The starting design is a 92-residue helical minibinder set against a phosphopantetheine attachment site from Alphaproteobacteria.

Target: MPAHDLTPRRCWDALLEAVTEILDDLGEEPGDMTRQTQINADLGLSSVEAIHLAITLENRLHIALRFEDLAVRDGDYVDDLALGEIHDFVLKSADIAVEAE

Starting design: SEEEEEEAEFERRLRAFLKFKKAFRSLQRKRKEVKKNGDEEGREEVKEEIREVIEDIEEEIEEKEDDPEKRSWVRLLKLLLFFFKKFLKKLN

This is the structural model for those sequences.
């Protein structure tokens, strides 16, 4: 399975690369991105860019993402997502152990 | 080879998705313009374009929903459909 090298750091780097590419397609440059960076409020990414991000991550990490489980609550799209929330969701979806804090 | 098949499938999904993403972005721009100008005829045109995209997404779902290899793609299309239907409702 291609996922045998998948670590929290690899997932984070893949997330930032995918976001950077999507921003580049929109003619934008990323600033500093942290776990608290919100994709809509801070980066200007809409619901369709969030789906684009999910497609890209599934392909590059060779994992299955049920993105609707993250993005939809009570039948409605959440207002925003922080990069840390997406990262945590990717790790959960890939069944990667997350160190306790 | 498996690598070539995976790349071809990703390219097909991405191409289909980018068509819908372009449509969504274009229609959002049109909505902002018709709202700014009070253009009732333009608003109805945007609504009709959204309905056409909804039909396209529904058709793609119907074609793919019985294929277990397309299960994740169908889930993403249903989410995309949800966004377009919500967009249409906001235009009333």
């Amino acid at each position: 399975m291609p996922a045998h090298d998948l670590t929290p750091r690899r997932c984070w780097d893949a997330l930032l690369e995918a976001v950077t590419e999507i921003l580049d397609d929109l003619g934008e440059e990323p600033g500093d991105m942290t776990r608290q960076t919100q994709i809509n409020a801070d980066l200007g990414l809409s619901s369709v860019e969030a789906i684009h991000l999910a497609i890209t991550l599934e392909n590059r990490l060779h994992i299955a993402l049920r993105f609707e489980d993250l993005a939809v609550r009570d039948g409605d799209y959440v207002d925003d997502l922080a990069l840390g929330e997406i990262h945590d969701f990717v790790l959960k979806s890939a069944d990667i152990a997350v160190e306790a804090e | 080879s498996e690598e070539e098949e995976e790349e071809a499938e990703f390219e097909r999904r991405l191409r289909a998705f980018l068509k819908f993403k372009k449509a969504f972005r274009s229609l959002q721009r049109k909505r902002k313009e018709v709202k700014k100008n009070g253009d009732e005829e333009g608003r109805e045109e945007v609504k009709e374009e959204i309905r056409e995209v909804i039909e396209d997404i529904e058709e793609e779902i119907e074609e793919k929903e019985d294929d277990p290899e397309k299960r994740s793609w169908v889930r993403l299309l249903k989410l995309l459909l949800f966004f377009f239907k919500k967009f249409l409702k906001k235009l009333n």

The binder's first and third helices lie against a target helix carrying V48, I51, H52 and I55, and the third also reaches the loop around D76 and Y77. All structures and binding effects here are computed, and none has been tested experimentally. Each variant changes the binder and is compared with the baseline, the best design so far.

## Variant 1: L80A

L80, in the binder's third helix, rests against target I51. Would you say L80A pushes affinity up or down?

Prediction: Far down. No reliable bound arrangement emerges. Alanine probably leaves a gap where leucine supplies hydrophobic bulk. The starting design remains the baseline.

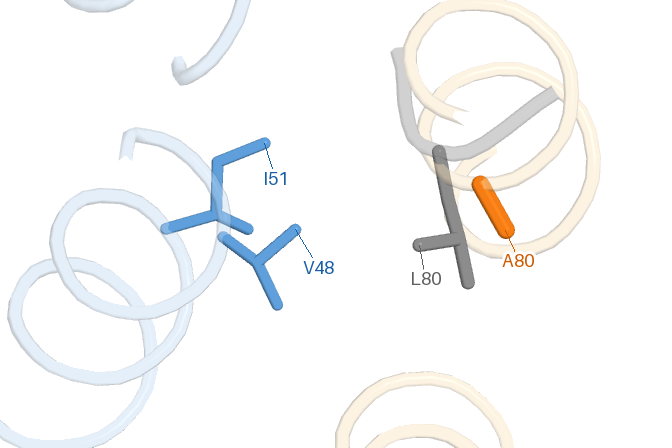
L80A beside target V48 and I51, with the old side chain gray, the new one orange and target residues blue. In every panel, a dashed line is a polar contact in that particular model; the description keeps to bonds found in a majority of the models.

## Variant 2: F17I

F17, in the first helix, touches target V48, I51, H52 and I55. True or false: F17I makes the design a weaker binder.

Prediction: False, it becomes stronger. I17 keeps I51, H52 and I55, while binder L80 takes up contact with V48. The smaller hydrophobic side chain may let the helices settle together more comfortably. F17I joins the baseline.

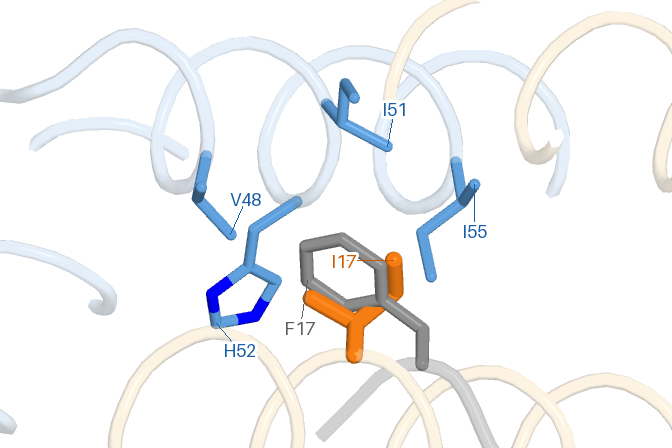
F17I with target V48, I51, H52 and I55.

## Variant 3: F83I

F83, in the third helix, meets target S47, I51 and Y77. Should we worry that F83I will wreck binding?

Prediction: No, it should enhance it. I83 retains S47 and Y77 but lets go of I51. The contacts alone do not explain the gain, though a compact side chain may fit more easily here. F83I is kept.

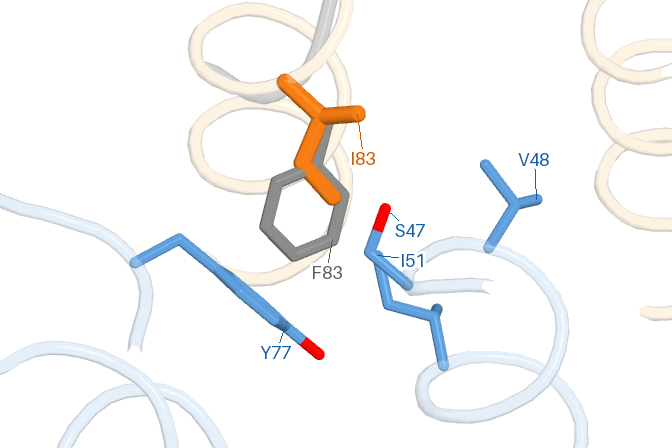
F83I with target S47, V48, I51 and Y77.

## Variant 4: L80A

In the current baseline, L80 touches both V48 and I51 of the target. Which way does L80A move affinity in this setting?

Prediction: Sharply down. A80 only grazes I51, and binder R75 loses its packing against target R66 and E68. New contacts elsewhere, including a salt bridge from binder R13 to target E58, apparently cannot replace leucine's bulk. L80 stays.

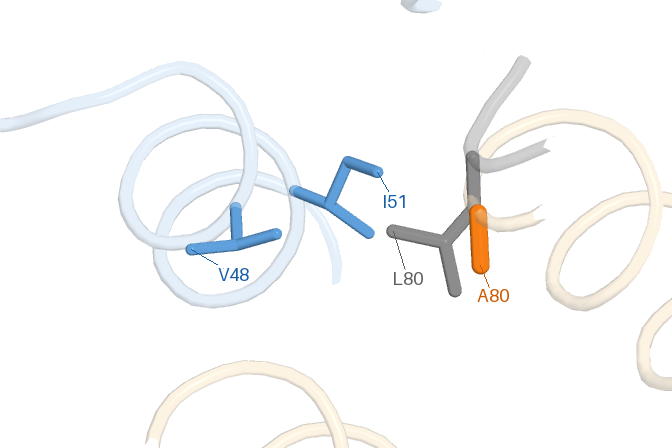
L80A with target V48 and I51.

## Variant 5: F82Y

F82, in the third helix, lies against the target loop at D76 and Y77. True or false: F82Y weakens binding.

Prediction: False; binding barely shifts. Y82 stays against Y77 and hydrogen-bonds to D76. That bond may do little more than replace bonds to water. The baseline keeps F82.

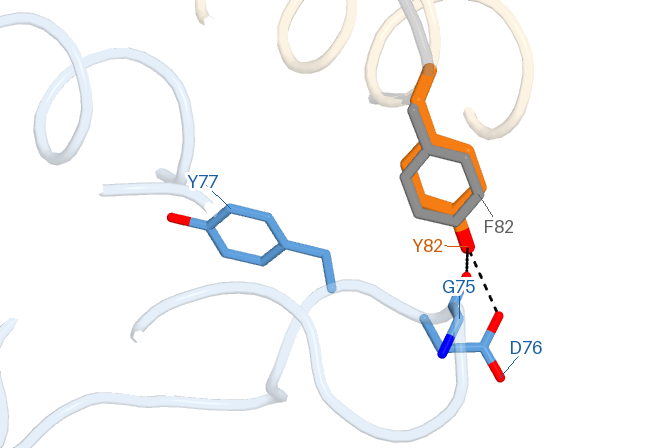
F82Y with target G75, D76 and Y77.

## Variant 6: L80F

L80F puts an aromatic ring where leucine meets target V48 and I51. Is there reason to fear for binding?

Prediction: Yes, it worsens greatly. F80 still touches both residues, but binder F10, F24 and R75 lose contact with target T56, S46 and R66, respectively. The ring probably shifts the whole binder, suggesting that too much bulk is as unwelcome as too little. The change is dropped.

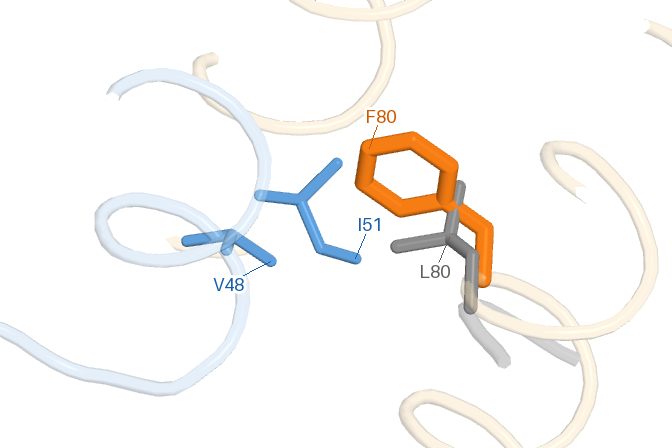
L80F with target V48 and I51.

## Variant 7: L80E

L80E replaces the same leucine, between target V48 and I51, with glutamate. In your view, does affinity rise or fall?

Prediction: It falls steeply, and the model finds no convincing way to seat the binder. Burying a carboxylate against these nonpolar side chains would strip its water without offering a partner. The baseline is unchanged.

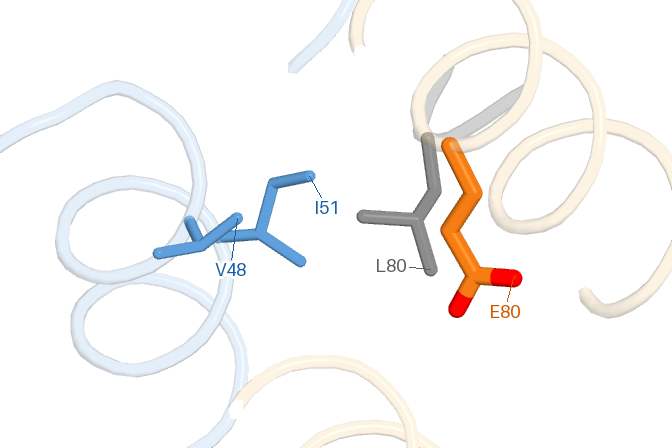
L80E with target V48 and I51.

## Variant 8: L14F

L14, in the first helix, contacts target H52 and I55. True or false: L14F gives a weaker binder.

Prediction: True, much weaker. F14 keeps H52 but trades I55 for T56, and binder F10 loses both I55 and T56. The larger ring seems to displace its neighbor from the target helix. L14 is retained.

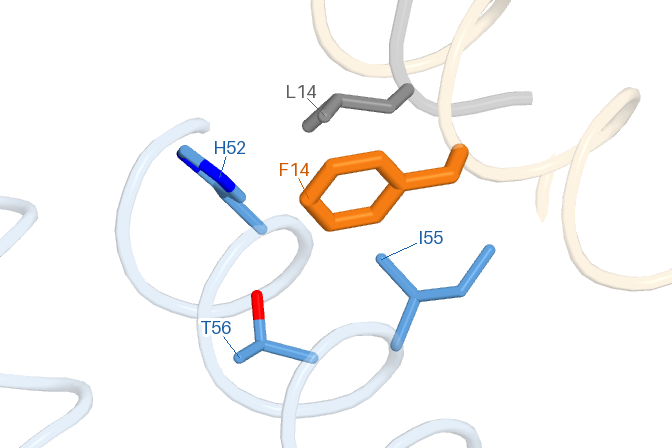
L14F with target H52, I55 and T56.

## Variant 9: F24H

F24, farther along the first helix, touches target S46 and V48. Might F24H spoil binding?

Prediction: No, it seems to leave binding alone. H24 gives up S46 but holds V48, so a smaller, more polar ring appears adequate at this end of the interface. With no clear gain, F24 stays.

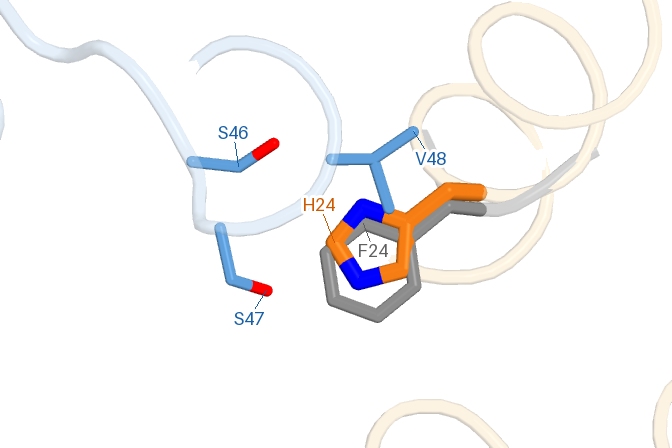
F24H with target S46, S47 and V48.

## Variant 10: F10R

F10, early in the first helix, covers target I55, T56 and N59. Do you expect F10R to raise affinity or lower it?

Prediction: To lower it greatly. R10 touches only N59, and binder L14 loses target H52. A flexible, charged side chain is probably a poor substitute for a flat ring over I55 and T56. F10R is discarded.

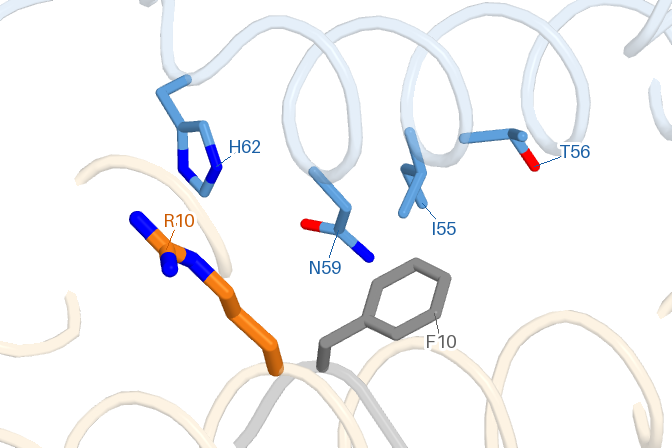
F10R with target I55, T56, N59 and H62.

## Variant 11: K21E

K21, in the first helix, lies against target V48 and E49 and hydrogen-bonds to H52. True or false: reversing its charge with K21E weakens binding.

Prediction: False, binding strengthens. E21 loses V48, keeps a hydrogen bond to H52 and remains against E49 despite their like charges. Glutamate may be the better partner for histidine, but the contacts do not settle why it wins. K21E enters the baseline.

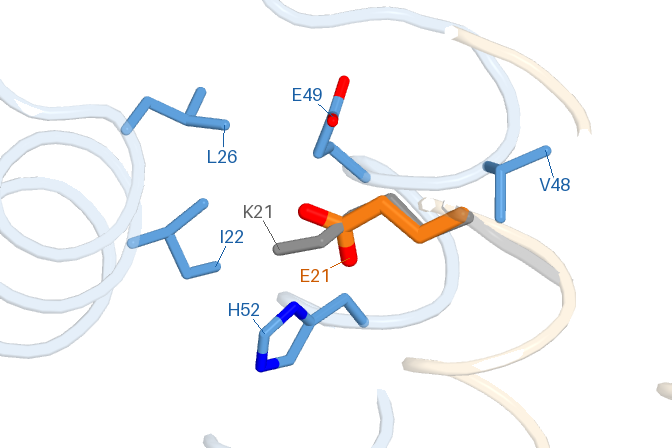
K21E with target I22, L26, V48, E49 and H52.

## Variant 12: F10M

F10M swaps the ring over target I55, T56 and N59 for a flexible nonpolar chain. Should that concern us?

Prediction: Yes, binding worsens, though less drastically than with arginine. M10 likewise reaches only N59, and binder L14 again loses target H52. Hydrophobicity alone seems insufficient without the ring's broad face. F10 remains.

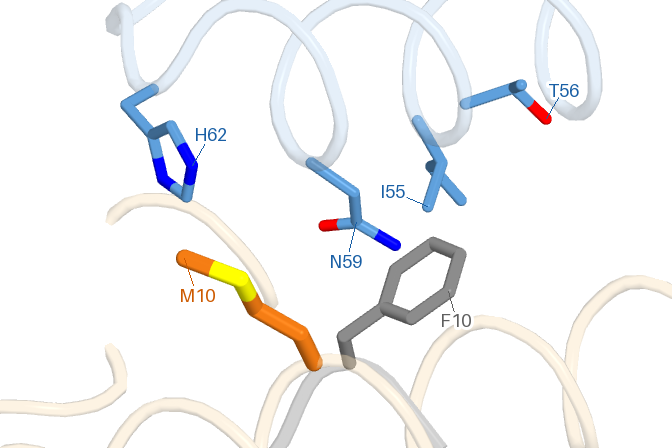
F10M with target I55, T56, N59 and H62.

## Variant 13: L14M and I17L

L14 and I17 both touch target H52 and I55, and I17 also reaches I51. What is your call on L14M with I17L: affinity up or down?

Prediction: Down. Both new residues keep the same partners, although binder F10 loses target T56. Subtle differences in shape may be responsible, but neither change can be blamed individually. Neither is kept.

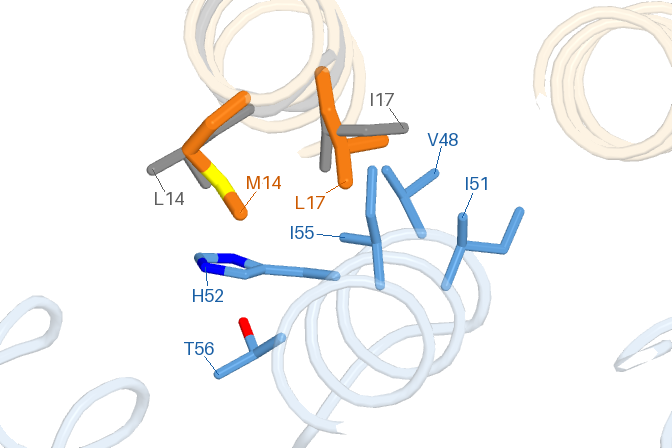
L14M and I17L with target V48, I51, H52, I55 and T56.

## Variant 14: R13K and F82V

R13, in the first helix, just brushes target I55, while F82 lies against target D76 and Y77. True or false: R13K with F82V makes a weaker binder.

Prediction: False, it makes a stronger one. K13 still only skims I55, whereas V82 keeps D76 and Y77 and adds V72. Binder I83 gains target V48 and I51, and binder R75 hydrogen-bonds to the backbone of target L65 while losing its packing against E68. The third helix may sit closer, but the credit belongs to the pair. Both changes are carried forward.

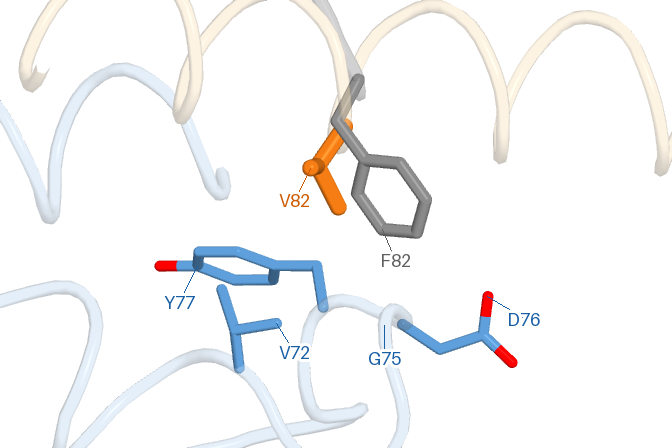
F82V with target V72, G75, D76 and Y77.

## Variant 15: F10Y

F10Y adds a hydroxyl to the ring covering target I55, T56 and N59. Could this damage binding?

Prediction: No, binding stays about the same. Y10 keeps the same partners, supporting the inference that this position needs an aromatic ring. The baseline keeps F10.

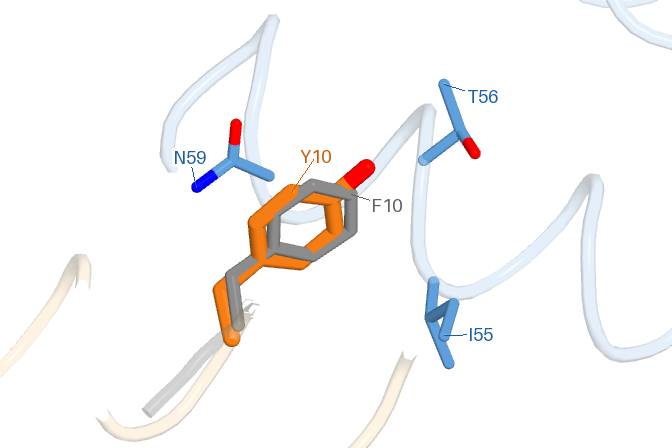
F10Y with target I55, T56 and N59.

## Variant 16: F10Y and K89R

F10 covers target I55, T56 and N59, and K89, in the third helix, forms a salt bridge with target D76. Would you expect F10Y with K89R to push affinity up or down?

Prediction: Neither direction, it seems. Y10 holds I55 and N59 but loses T56, and R89 preserves the salt bridge. Either positive side chain appears to serve. The baseline stands.

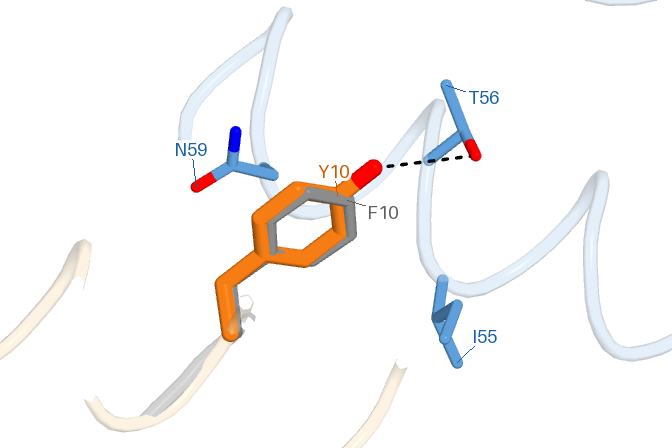
F10Y with target I55, T56 and N59.

## What the target wants

The best design is variant 14, which carries R13K, F17I, K21E, F82V and F83I. It is predicted to bind far better than the starting design, with a confidently modeled interface.

Final design: SEEEEEEAEFERKLRAILKFEKAFRSLQRKRKEVKKNGDEEGREEVKEEIREVIEDIEEEIEEKEDDPEKRSWVRLLKLLLVIFKKFLKKLN

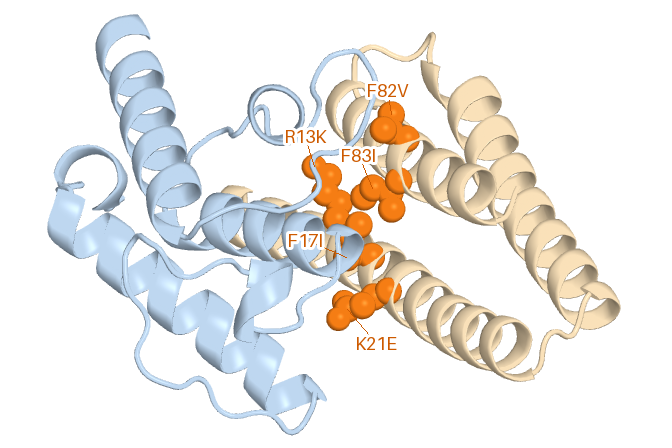
The final complex, with the target pale blue, the binder pale orange and side chains that differ from the start as orange spheres.

The predictions favor closely fitted aliphatic side chains over target V48, I51 and I55: leucine at binder positions 14 and 80, and isoleucine rather than phenylalanine at 17 and 83. Binder position 10 prefers an aromatic ring across target I55, T56 and N59. Valine at binder position 82 is favored against the target loop, though it was tried only alongside R13K. Binder L79, never varied, also touches target I51, F67, E68 and Y77.

Around this core, the predictions favor glutamate over lysine at binder position 21, facing target H52, and tolerate histidine at 24. Binder R25, R75, K86 and K89 form modeled salt bridges with target E49, E68, D79 and D76, respectively, though no variant isolates their value.

The changes to avoid, by these predictions, are shrinking, enlarging or charging binder L80, putting phenylalanine at 14, replacing the ring at 10 with a flexible chain, and combining L14M with I17L.